# Mutating a minibinder against CutA from Euryhalocaulis

The target, divalent-cation tolerance protein CutA: MSEHRLIYSTWPDAEAAEAAARTVIAEKLAGCANILPGAVSVFQWEGKTMRDPECIMLFKTTAGSAETLIRRLAGLHPYDVPALSAIPLDEAASHAPYLAWLDESCGA

The starting minibinder, 90 residues long: GAMRELREKVRAIKEAMEAAEKSSDLEAAREVVRLKILAFYLALKDFAKSGEVSPEQAHRAKRKMRELSRKIYKRFRKLEERLGLRPRPQ

Predicted structure:
Amino acid sequence: MSEHRLIYSTWPDAEAAEAAARTVIAEKLAGCANILPGAVSVFQWEGKTMRDPECIMLFKTTAGSAETLIRRLAGLHPYDVPALSAIPLDEAASHAPYLAWLDESCGA
Amino acid sequence: GAMRELREKVRAIKEAMEAAEKSSDLEAAREVVRLKILAFYLALKDFAKSGEVSPEQAHRAKRKMRELSRKIYKRFRKLEERLGLRPRPQ
């Protein structure tokens, strides 16, 4: 079982996204967050096809912190039902010193 | 009510931006603005869930805040360029 996670998320506003990222990193729930502005989301809402500018957020964390991180982000997120998807890292193929750094950066 | 509290939060964001433009610690001042923007979104989410703000009002308010946030981003970028804190884009 993987001990490391990438959390994929989409946010409506890069300023709000960075505020949330700084919060969860200060709380040691994630070691790092990437903020990728310039995305466009296409989705159905109340019978309409919607198109909104968004930013993509990538959080790097451990399996031990991931559930708490997701709950914390859901509470900080502007949406009622936000995208918060956990992806296990392939540890054998990943850069081991970086994974060790994540272990040191995260902790309840 | 709800609309009054949301307007007060917008005022607080604008006041924080004005203070940031005069600040010697731009990074700390920008973080204050980010937190106030997030607080607006969270208040709006709560008012929409309670029914104090309609879904249409909530959608419109989120769109307007996104637009304000983009203007604030551009203002900080210009401030950082003037102070030599970021490279000029090519």
């Amino acid at each position: 079982m993987s001990e490391h996670r990438l959390i994929y998320s989409t946010w409506p506003d890069a300023e709000a996204a960075e505020a949330a990222a700084r919060t969860v990193i200060a709380e040691k729930l994630a070691g790092c967050a990437n903020i990728l502005p310039g995305a466009v989301s296409v989705f159905q809402w109340e019978g309409k096809t919607m198109r909104d500018p968004e930013c993509i957020m990538l959080f790097k964390t451990t399996a031990g912190s991931a559930e708490t991180l997701i709950r914390r982000l859901a509470g900080l997120h502007p949406y009622d039902v936000p995208a918060l998807s956990a992806i296990p890292l392939d540890e054998a193929a990943s850069h081991a010193p970086y994974l060790a750094w994540l272990d040191e950066s995260c902790g309840a | 009510g709800a609309m009054r509290e949301l307007r007060e939060k917008v005022r607080a964001i604008k006041e924080a931006m004005e203070a940031a433009e005069k600040s010697s610690d731009l990074e700390a001042a920008r973080e204050v603005v980010r937190l106030k923007i997030l607080a607006f979104y969270l208040a709006l989410k709560d008012f929409a869930k309670s029914g104090e703000v309609s879904p249409e009002q909530a959608h419109r308010a989120k769109r307007k805040m996104r637009e304000l946030s983009r203007k604030i981003y551009k203002r900080f970028r210009k401030l950082e360029e003037r102070l030599g804190l970021r490279p000029r884009p090519q």

The binder's second and third helices lay across a target helix bearing Glu15, Ala16, Glu18, Ala19 and Arg22, the Pro12–Asp13 loop before it, and the stretch from Leu76 to Asp80. This site mixed acidic side chains with small nonpolar surfaces.

Every structure and binding verdict here came from computation, not experiment. All mutations were in the binder, and each mutant was compared with the parent, the best design up to that point.

## Glutamate in place of Arg4, arginine in place of Lys45

Arg4, in the first helix, had no steady target contact, while Lys45, in the second, hydrogen-bonded to the backbone of the target's Ala74 and His77. Predicted affinity held about level, and the parent stayed. Glu4 also lacked steady contacts. Arg45 kept the backbone bonds, added one to the target's Gly75 and lay against Pro78 and Tyr79, so either long, basic donor seemed to serve.

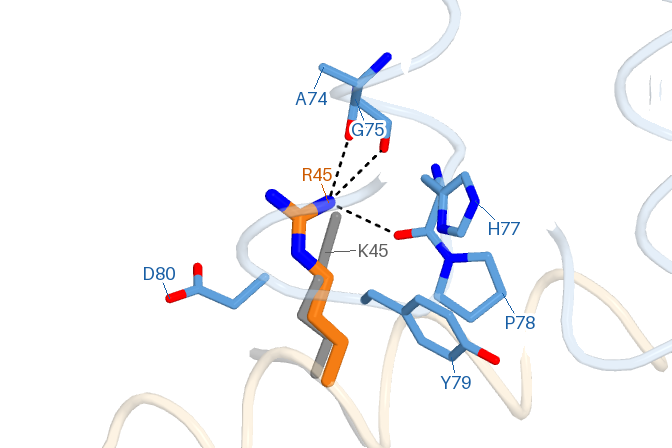
Arginine in place of Lys45 near target residues Ala74 to Asp80, with the old side chain gray, the new one orange and the target blue. Only one of the repeated predictions is pictured each time, with dashes for its possible hydrogen bonds; the discussion ignores those that don't recur across predictions.

## Histidine in place of Arg34

Arg34, in the second helix, formed salt bridges with the target's Glu15 and Glu18 and rested on Ala19, though close to the like-charged Arg22. The mutant was predicted to bind far worse, with no reliable placement on the target. Histidine's rigid, mostly neutral ring may have given up the salt bridges without fitting the surface beneath.

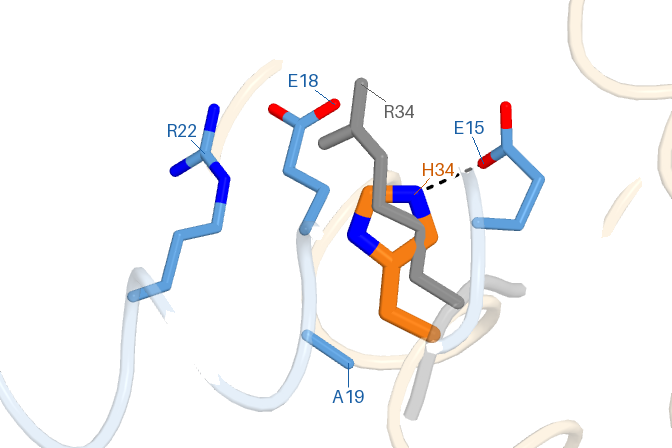
Histidine in place of Arg34, with the target's Glu15, Glu18, Ala19 and Arg22.

## Asparagine in place of Arg34, glutamine in place of Leu42

This mutant replaced the same arginine along with Leu42, which leaned on the target's Leu76. Predicted affinity fell sharply, and the docking became uncertain. Polar amides may have suited the target's Ala19 and Leu76 poorly, but either mutation could have been responsible.

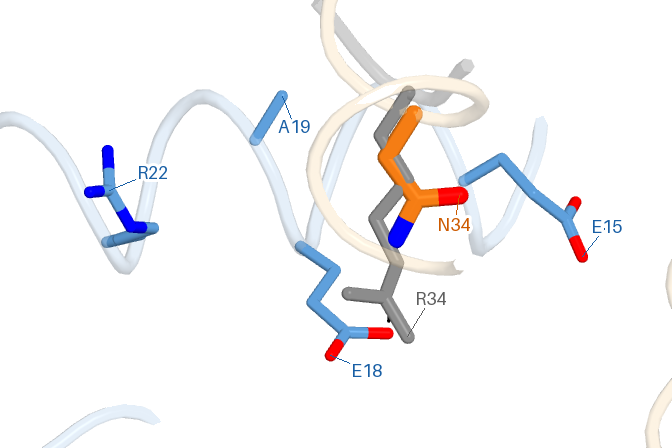
Asparagine in place of Arg34, beside the target's Glu15, Glu18, Ala19 and Arg22.

## Isoleucine in place of Lys14, serine in place of Glu31

Lys14, in the first helix, made no lasting target contact, whereas Glu31, in the second, formed a salt bridge with the target's Arg22. The modelled interface improved, and this mutant became the parent. Ile14 still had no steady partner and Ser31 only grazed Arg22. The contacts did not explain the gain, though the salt bridge was evidently dispensable.

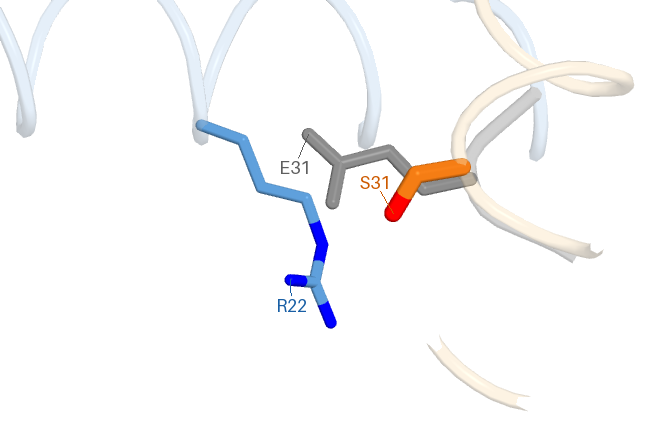
Serine in place of Glu31, with the target's Arg22.

## Alanine in place of Tyr41, arginine in place of His59

Tyr41, in the second helix, covered the target's Asp13, Ala16 and Pro78 and hydrogen-bonded to Asp13. His59, in the third, just brushed the target's Asp52. The pair was predicted to bind far worse, and no convincing complex emerged. Losing the ring probably left a gap in the interface, although Arg59 was not tested separately.

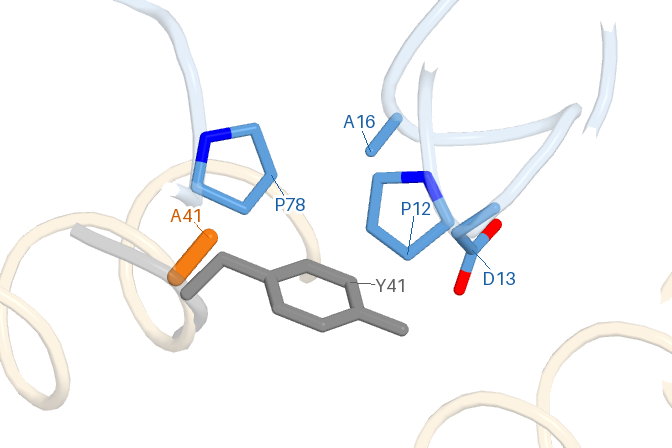
Alanine in place of Tyr41, overlaid on the parent's pose, with the target's Pro12, Asp13, Ala16 and Pro78.

## Tyrosine in place of Lys49, arginine in place of Met65

Lys49 had formed a salt bridge with the target's Asp80, and Met65, in the third helix, lightly touched its Asp13. The modelled interface deteriorated severely, leaving the binder's position in doubt. The lost charge pair or crowding by Arg65 could each have contributed.

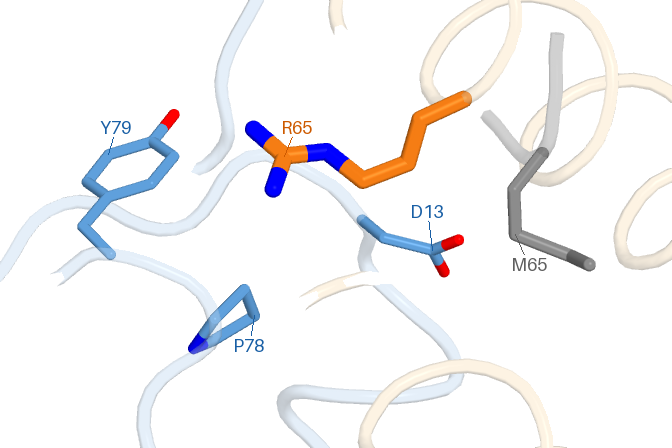
Arginine in place of Met65, overlaid on the parent's pose, near the target's Asp13, Pro78 and Tyr79.

## Leucine in place of Arg34, glutamine in place of Arg66

Arg34 still paired with the target's Glu15 and Glu18, while Arg66, in the third helix, bonded to the backbone of its Pro12 and lay on Pro12 and Pro53. Predicted affinity rose, and both mutations were carried forward.

Leu34 nestled against the target's Glu15, Glu18, Ala19 and Arg22, and Gln66 hydrogen-bonded to the backbone of both prolines. The binder's Lys62 gained a salt bridge to the target's Asp52, while its Arg30 lost one to Glu15. Nonpolar packing without repulsion from Arg22 may have helped at position 34, but the credit could not be divided.

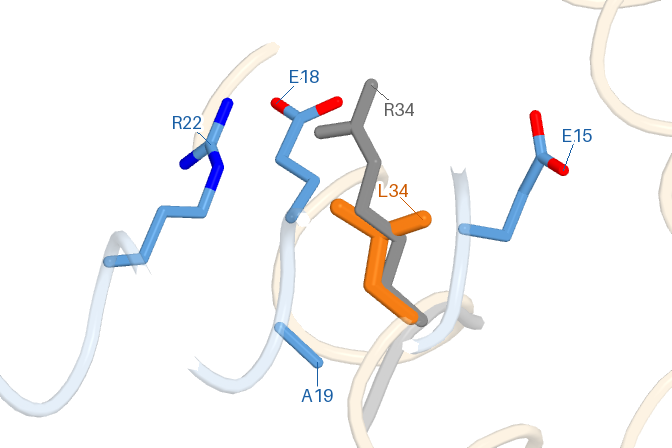
Leucine in place of Arg34, with the target's Glu15, Glu18, Ala19 and Arg22.

## Isoleucine in place of Lys45

Lys45 donated a hydrogen bond to the backbone of the target's His77 and ran along Pro78 and Tyr79. This single mutant was predicted to bind far worse and had no dependable pose. Unlike lysine or arginine, isoleucine has no side-chain donor, so the target's backbone probably went unsatisfied.

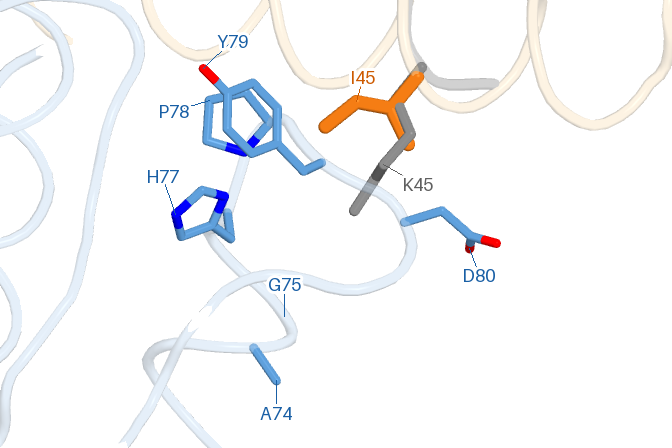
Isoleucine in place of Lys45, overlaid on the parent's pose, beside target residues Ala74 to Asp80.

## Isoleucine in place of Glu27, alanine in place of Ser69

Glu27, in the second helix, had a salt bridge to the target's Arg22, and Ser69, in the third, hydrogen-bonded to its Asp13. Predicted affinity fell, so neither mutation was kept. Ile27 hardly reached Arg22, and Ala69 sat against the target's Asp13 and Glu15 without a hydroxyl to offer. Either missing polar interaction might have explained the decline.

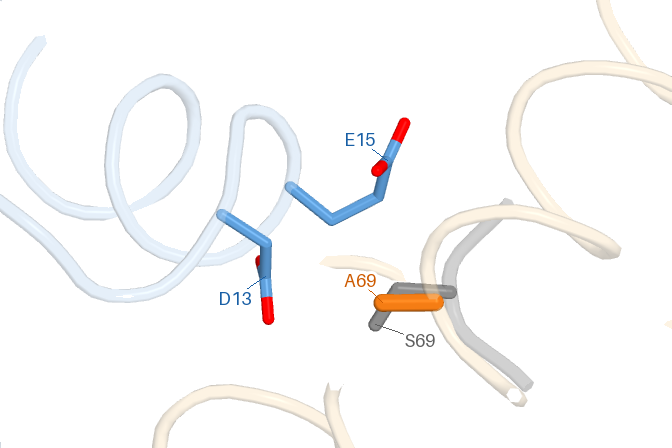
Alanine in place of Ser69, with the target's Asp13 and Glu15.

## Arginine in place of both Tyr41 and Leu42

Tyr41 spanned the target's Pro12, Asp13, Ala16 and Pro78, with Leu42 next door on its Leu76. The modelled interface deteriorated drastically, and no trustworthy pose remained. Despite the acids nearby, this patch was largely nonpolar, and burying charges there was probably costly.

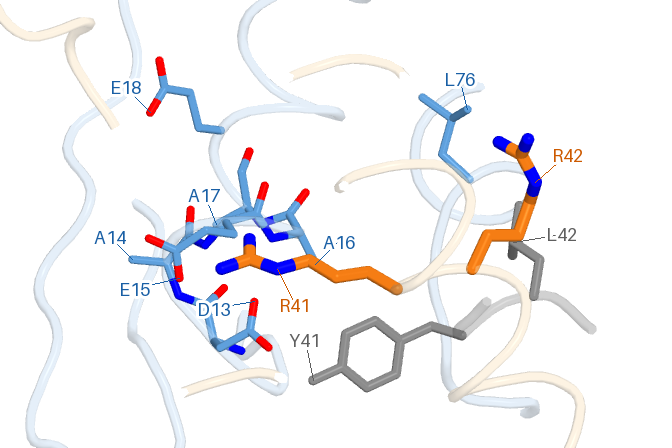
Arginine in place of Tyr41 and Leu42, overlaid on the parent's pose, with target residues Asp13 to Glu18 and Leu76.

## Tyrosine in place of Glu27, methionine in place of Tyr41

These mutations replaced the glutamate paired with the target's Arg22 and the ring bonded to its Asp13. Predicted affinity dropped steeply. Tyr27 still touched Arg22, but Met41 retained only the target's Pro12 and Pro78, losing Asp13 and Ala16. The binder's Lys62 also let go of the target's Tyr79. A flexible chain may have been a poor substitute for a flat ring, though the lost salt bridge could also have mattered.

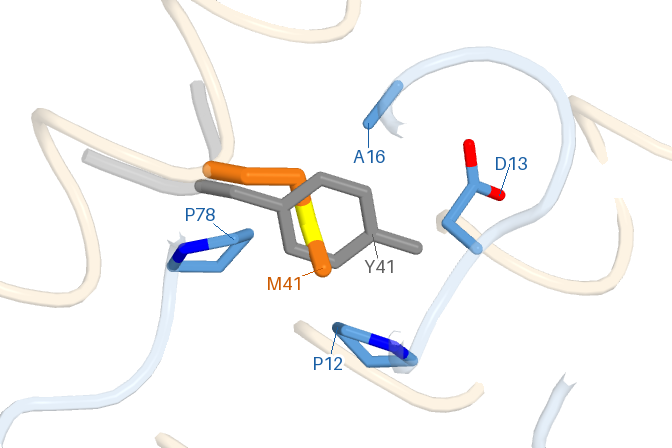
Methionine in place of Tyr41, with the target's Pro12, Asp13, Ala16 and Pro78.

## Isoleucine in place of Leu38, leucine in place of Arg63

Leu38, in the second helix, sat among the target's Ala16, Ala19 and Pro78, and Arg63, in the third, rested on its Pro53. The mutant was predicted to bind far worse and could not be placed with confidence. Isoleucine branches closer to the backbone and may have fitted badly, but Leu63 was an equally possible cause.

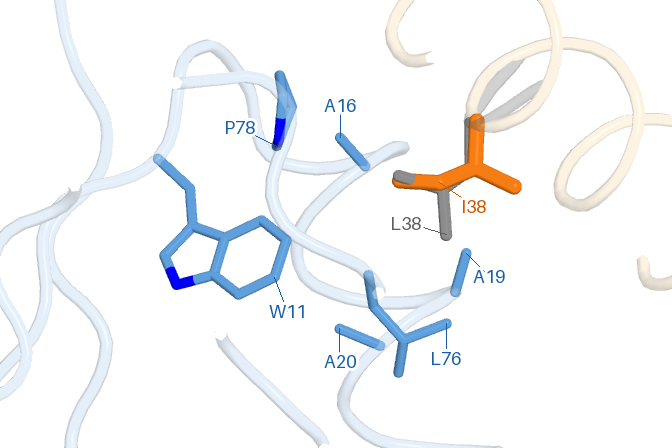
Isoleucine in place of Leu38, near the target's Ala16, Ala19, Leu76 and Pro78.

## Valine in place of Arg30, methionine in place of Tyr73

Arg30, in the second helix, formed a salt bridge with the target's Glu18, while Tyr73, in the third, skimmed its Glu15. Predicted affinity fell a long way, with no clear binding arrangement. With Arg34 already gone, Arg30 may have been an important counter-charge for these glutamates, although its loss was not isolated.

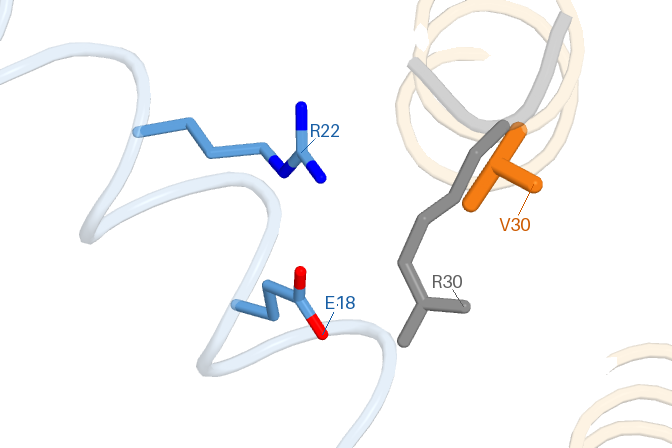
Valine in place of Arg30, overlaid on the parent's pose, with the target's Glu18 and Arg22.

## Methionine in place of Arg63, tyrosine in place of Ser69

Arg63 lay on the target's Pro53, and Ser69 was tucked against its Asp13 and Glu15. The modelled interface deteriorated badly, and the pose became unreliable. Tyrosine was plausibly too large for the serine's space, with Met63's share unknown.

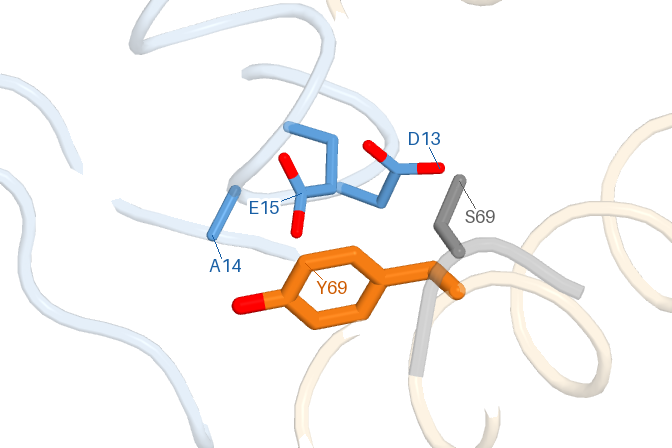
Tyrosine in place of Ser69, with the target's Asp13, Ala14 and Glu15.

## Isoleucine in place of Leu35, phenylalanine in place of Tyr41

Leu35, in the second helix, made glancing contact with the target's Ala19 and Thr23, and Tyr41 offered its hydroxyl to Asp13. The mutant was predicted to bind about as well as the parent, which was retained. Ile35 remained marginal, and Phe41 covered the same target residues as tyrosine without the hydrogen bond. This suggested that the ring mattered more than the hydroxyl.

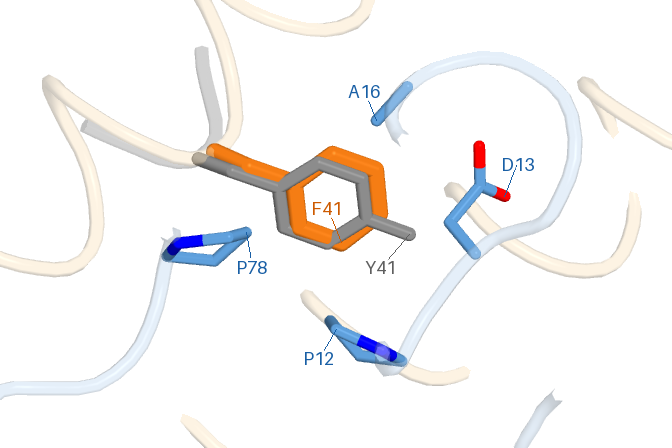
Phenylalanine in place of Tyr41, with the target's Pro12, Asp13, Ala16 and Pro78.

## Alanine in place of Leu34

Leu34 touched the target's Glu15, Glu18, Ala19 and Arg22. With alanine there, predicted affinity rose, making this the new parent. Ala34 kept only Glu18 and Ala19, but the binder's Arg30, Ile72 and Tyr73 gained packing against the target's Glu18, Glu15 and Ala14, respectively. The smaller side chain may have let the helices settle closer.

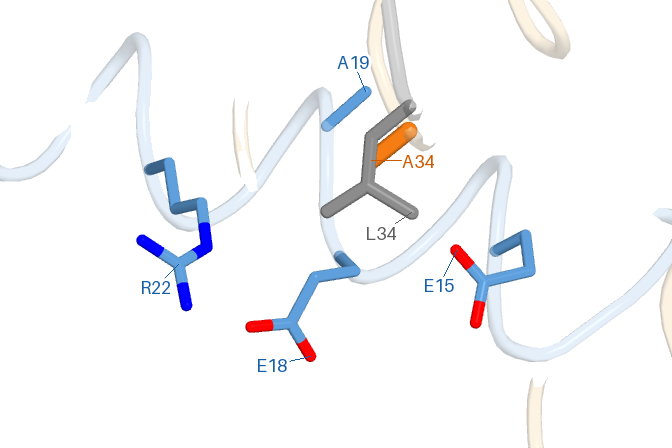
Alanine in place of Leu34, with the target's Glu15, Glu18, Ala19 and Arg22.

## Methionine in place of Arg30, arginine in place of Ser69

Arg30 now bridged to the target's Glu15 and Glu18, and Ser69 still bonded to its Asp13. The pair was predicted to bind far worse, with no credible docking. Methionine could not form the salt bridges, and arginine may have been too bulky at position 69 despite its complementary charge.

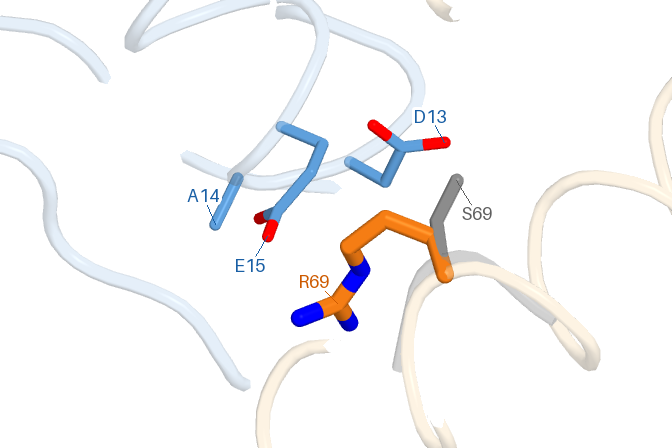
Arginine in place of Ser69, with the target's Asp13, Ala14 and Glu15.

## Threonine in place of both Ile37 and Ile72

These isoleucines, on the second and third helices, both pressed against the target's Glu15. The modelled interface improved, and the threonines joined the parent. Thr37 kept its packing, while Thr72 hydrogen-bonded to Glu15. The binder's Lys45 also gained a bond to the backbone of the target's Tyr79. More polar surroundings probably suited the glutamate's carboxylate, though neither threonine was tested alone.

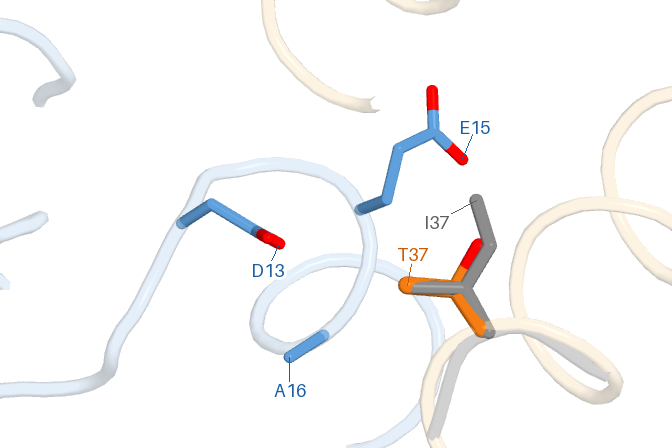
Threonine in place of Ile37, with the target's Asp13, Glu15 and Ala16.

## Phenylalanine in place of Ala34, lysine in place of Gln66

Ala34 sat against the target's Glu18 and Ala19, and Gln66 bonded to the backbone of its Pro12 and Pro53. Predicted affinity plunged, no pose was convincing, and the parent stood. A ring at position 34 may have fitted poorly, as suspected for histidine, though replacing the glutamine could have added to the loss.

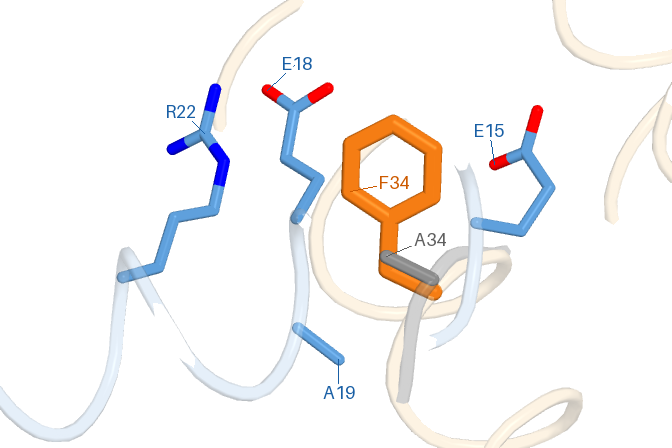
Phenylalanine in place of Ala34, with the target's Glu15, Glu18, Ala19 and Arg22.

## The final design and what CutA wanted

The best design was the double-threonine mutant: GAMRELREKVRAIIEAMEAAEKSSDLEAARSVVALKTLAFYLALKDFAKSGEVSPEQAHRAKRKMQELSRKTYKRFRKLEERLGLRPRPQ

It carried Ile14, Ser31, Ala34, Thr37, Gln66 and Thr72, and was predicted to bind far better than the starting design, with a confidently modelled interface.

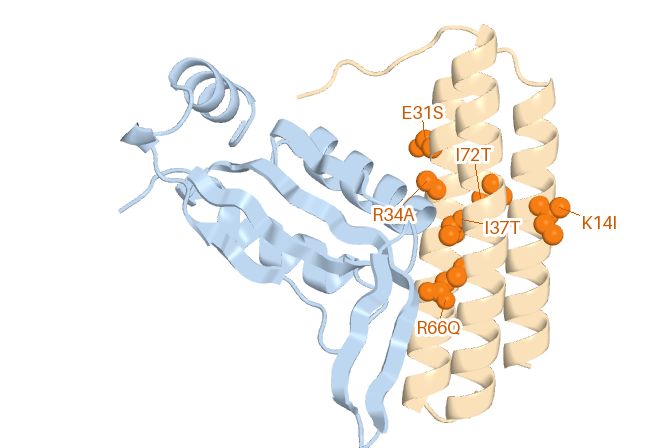
The whole final complex, with the target pale blue, the binder pale orange and side chains that differ from the start as orange spheres.

The predictions favored a nonpolar center: an aromatic ring at binder position 41 over the target's Pro12, Ala16 and Pro78, with Leu38 beside it. At position 34, facing the target's Glu18 and Ala19, alanine did best. Position 45 called for a long donor, lysine or arginine, to reach the backbone around the target's His77.

Around that center, the favored designs met the target's Asp13, Glu15 and Glu18 with Arg30 and the small hydroxyl residues Thr37, Ser69 and Thr72, while Gln66 bonded to the backbone of its prolines. Support for these came from paired mutations and was less certain.

The predictions argued against rings at position 34, loss of the donor at 45 and, more tentatively, nonaromatic residues at 41, polar ones at 42 and bulk at 69. Close fit often seemed to matter more than extra salt bridges.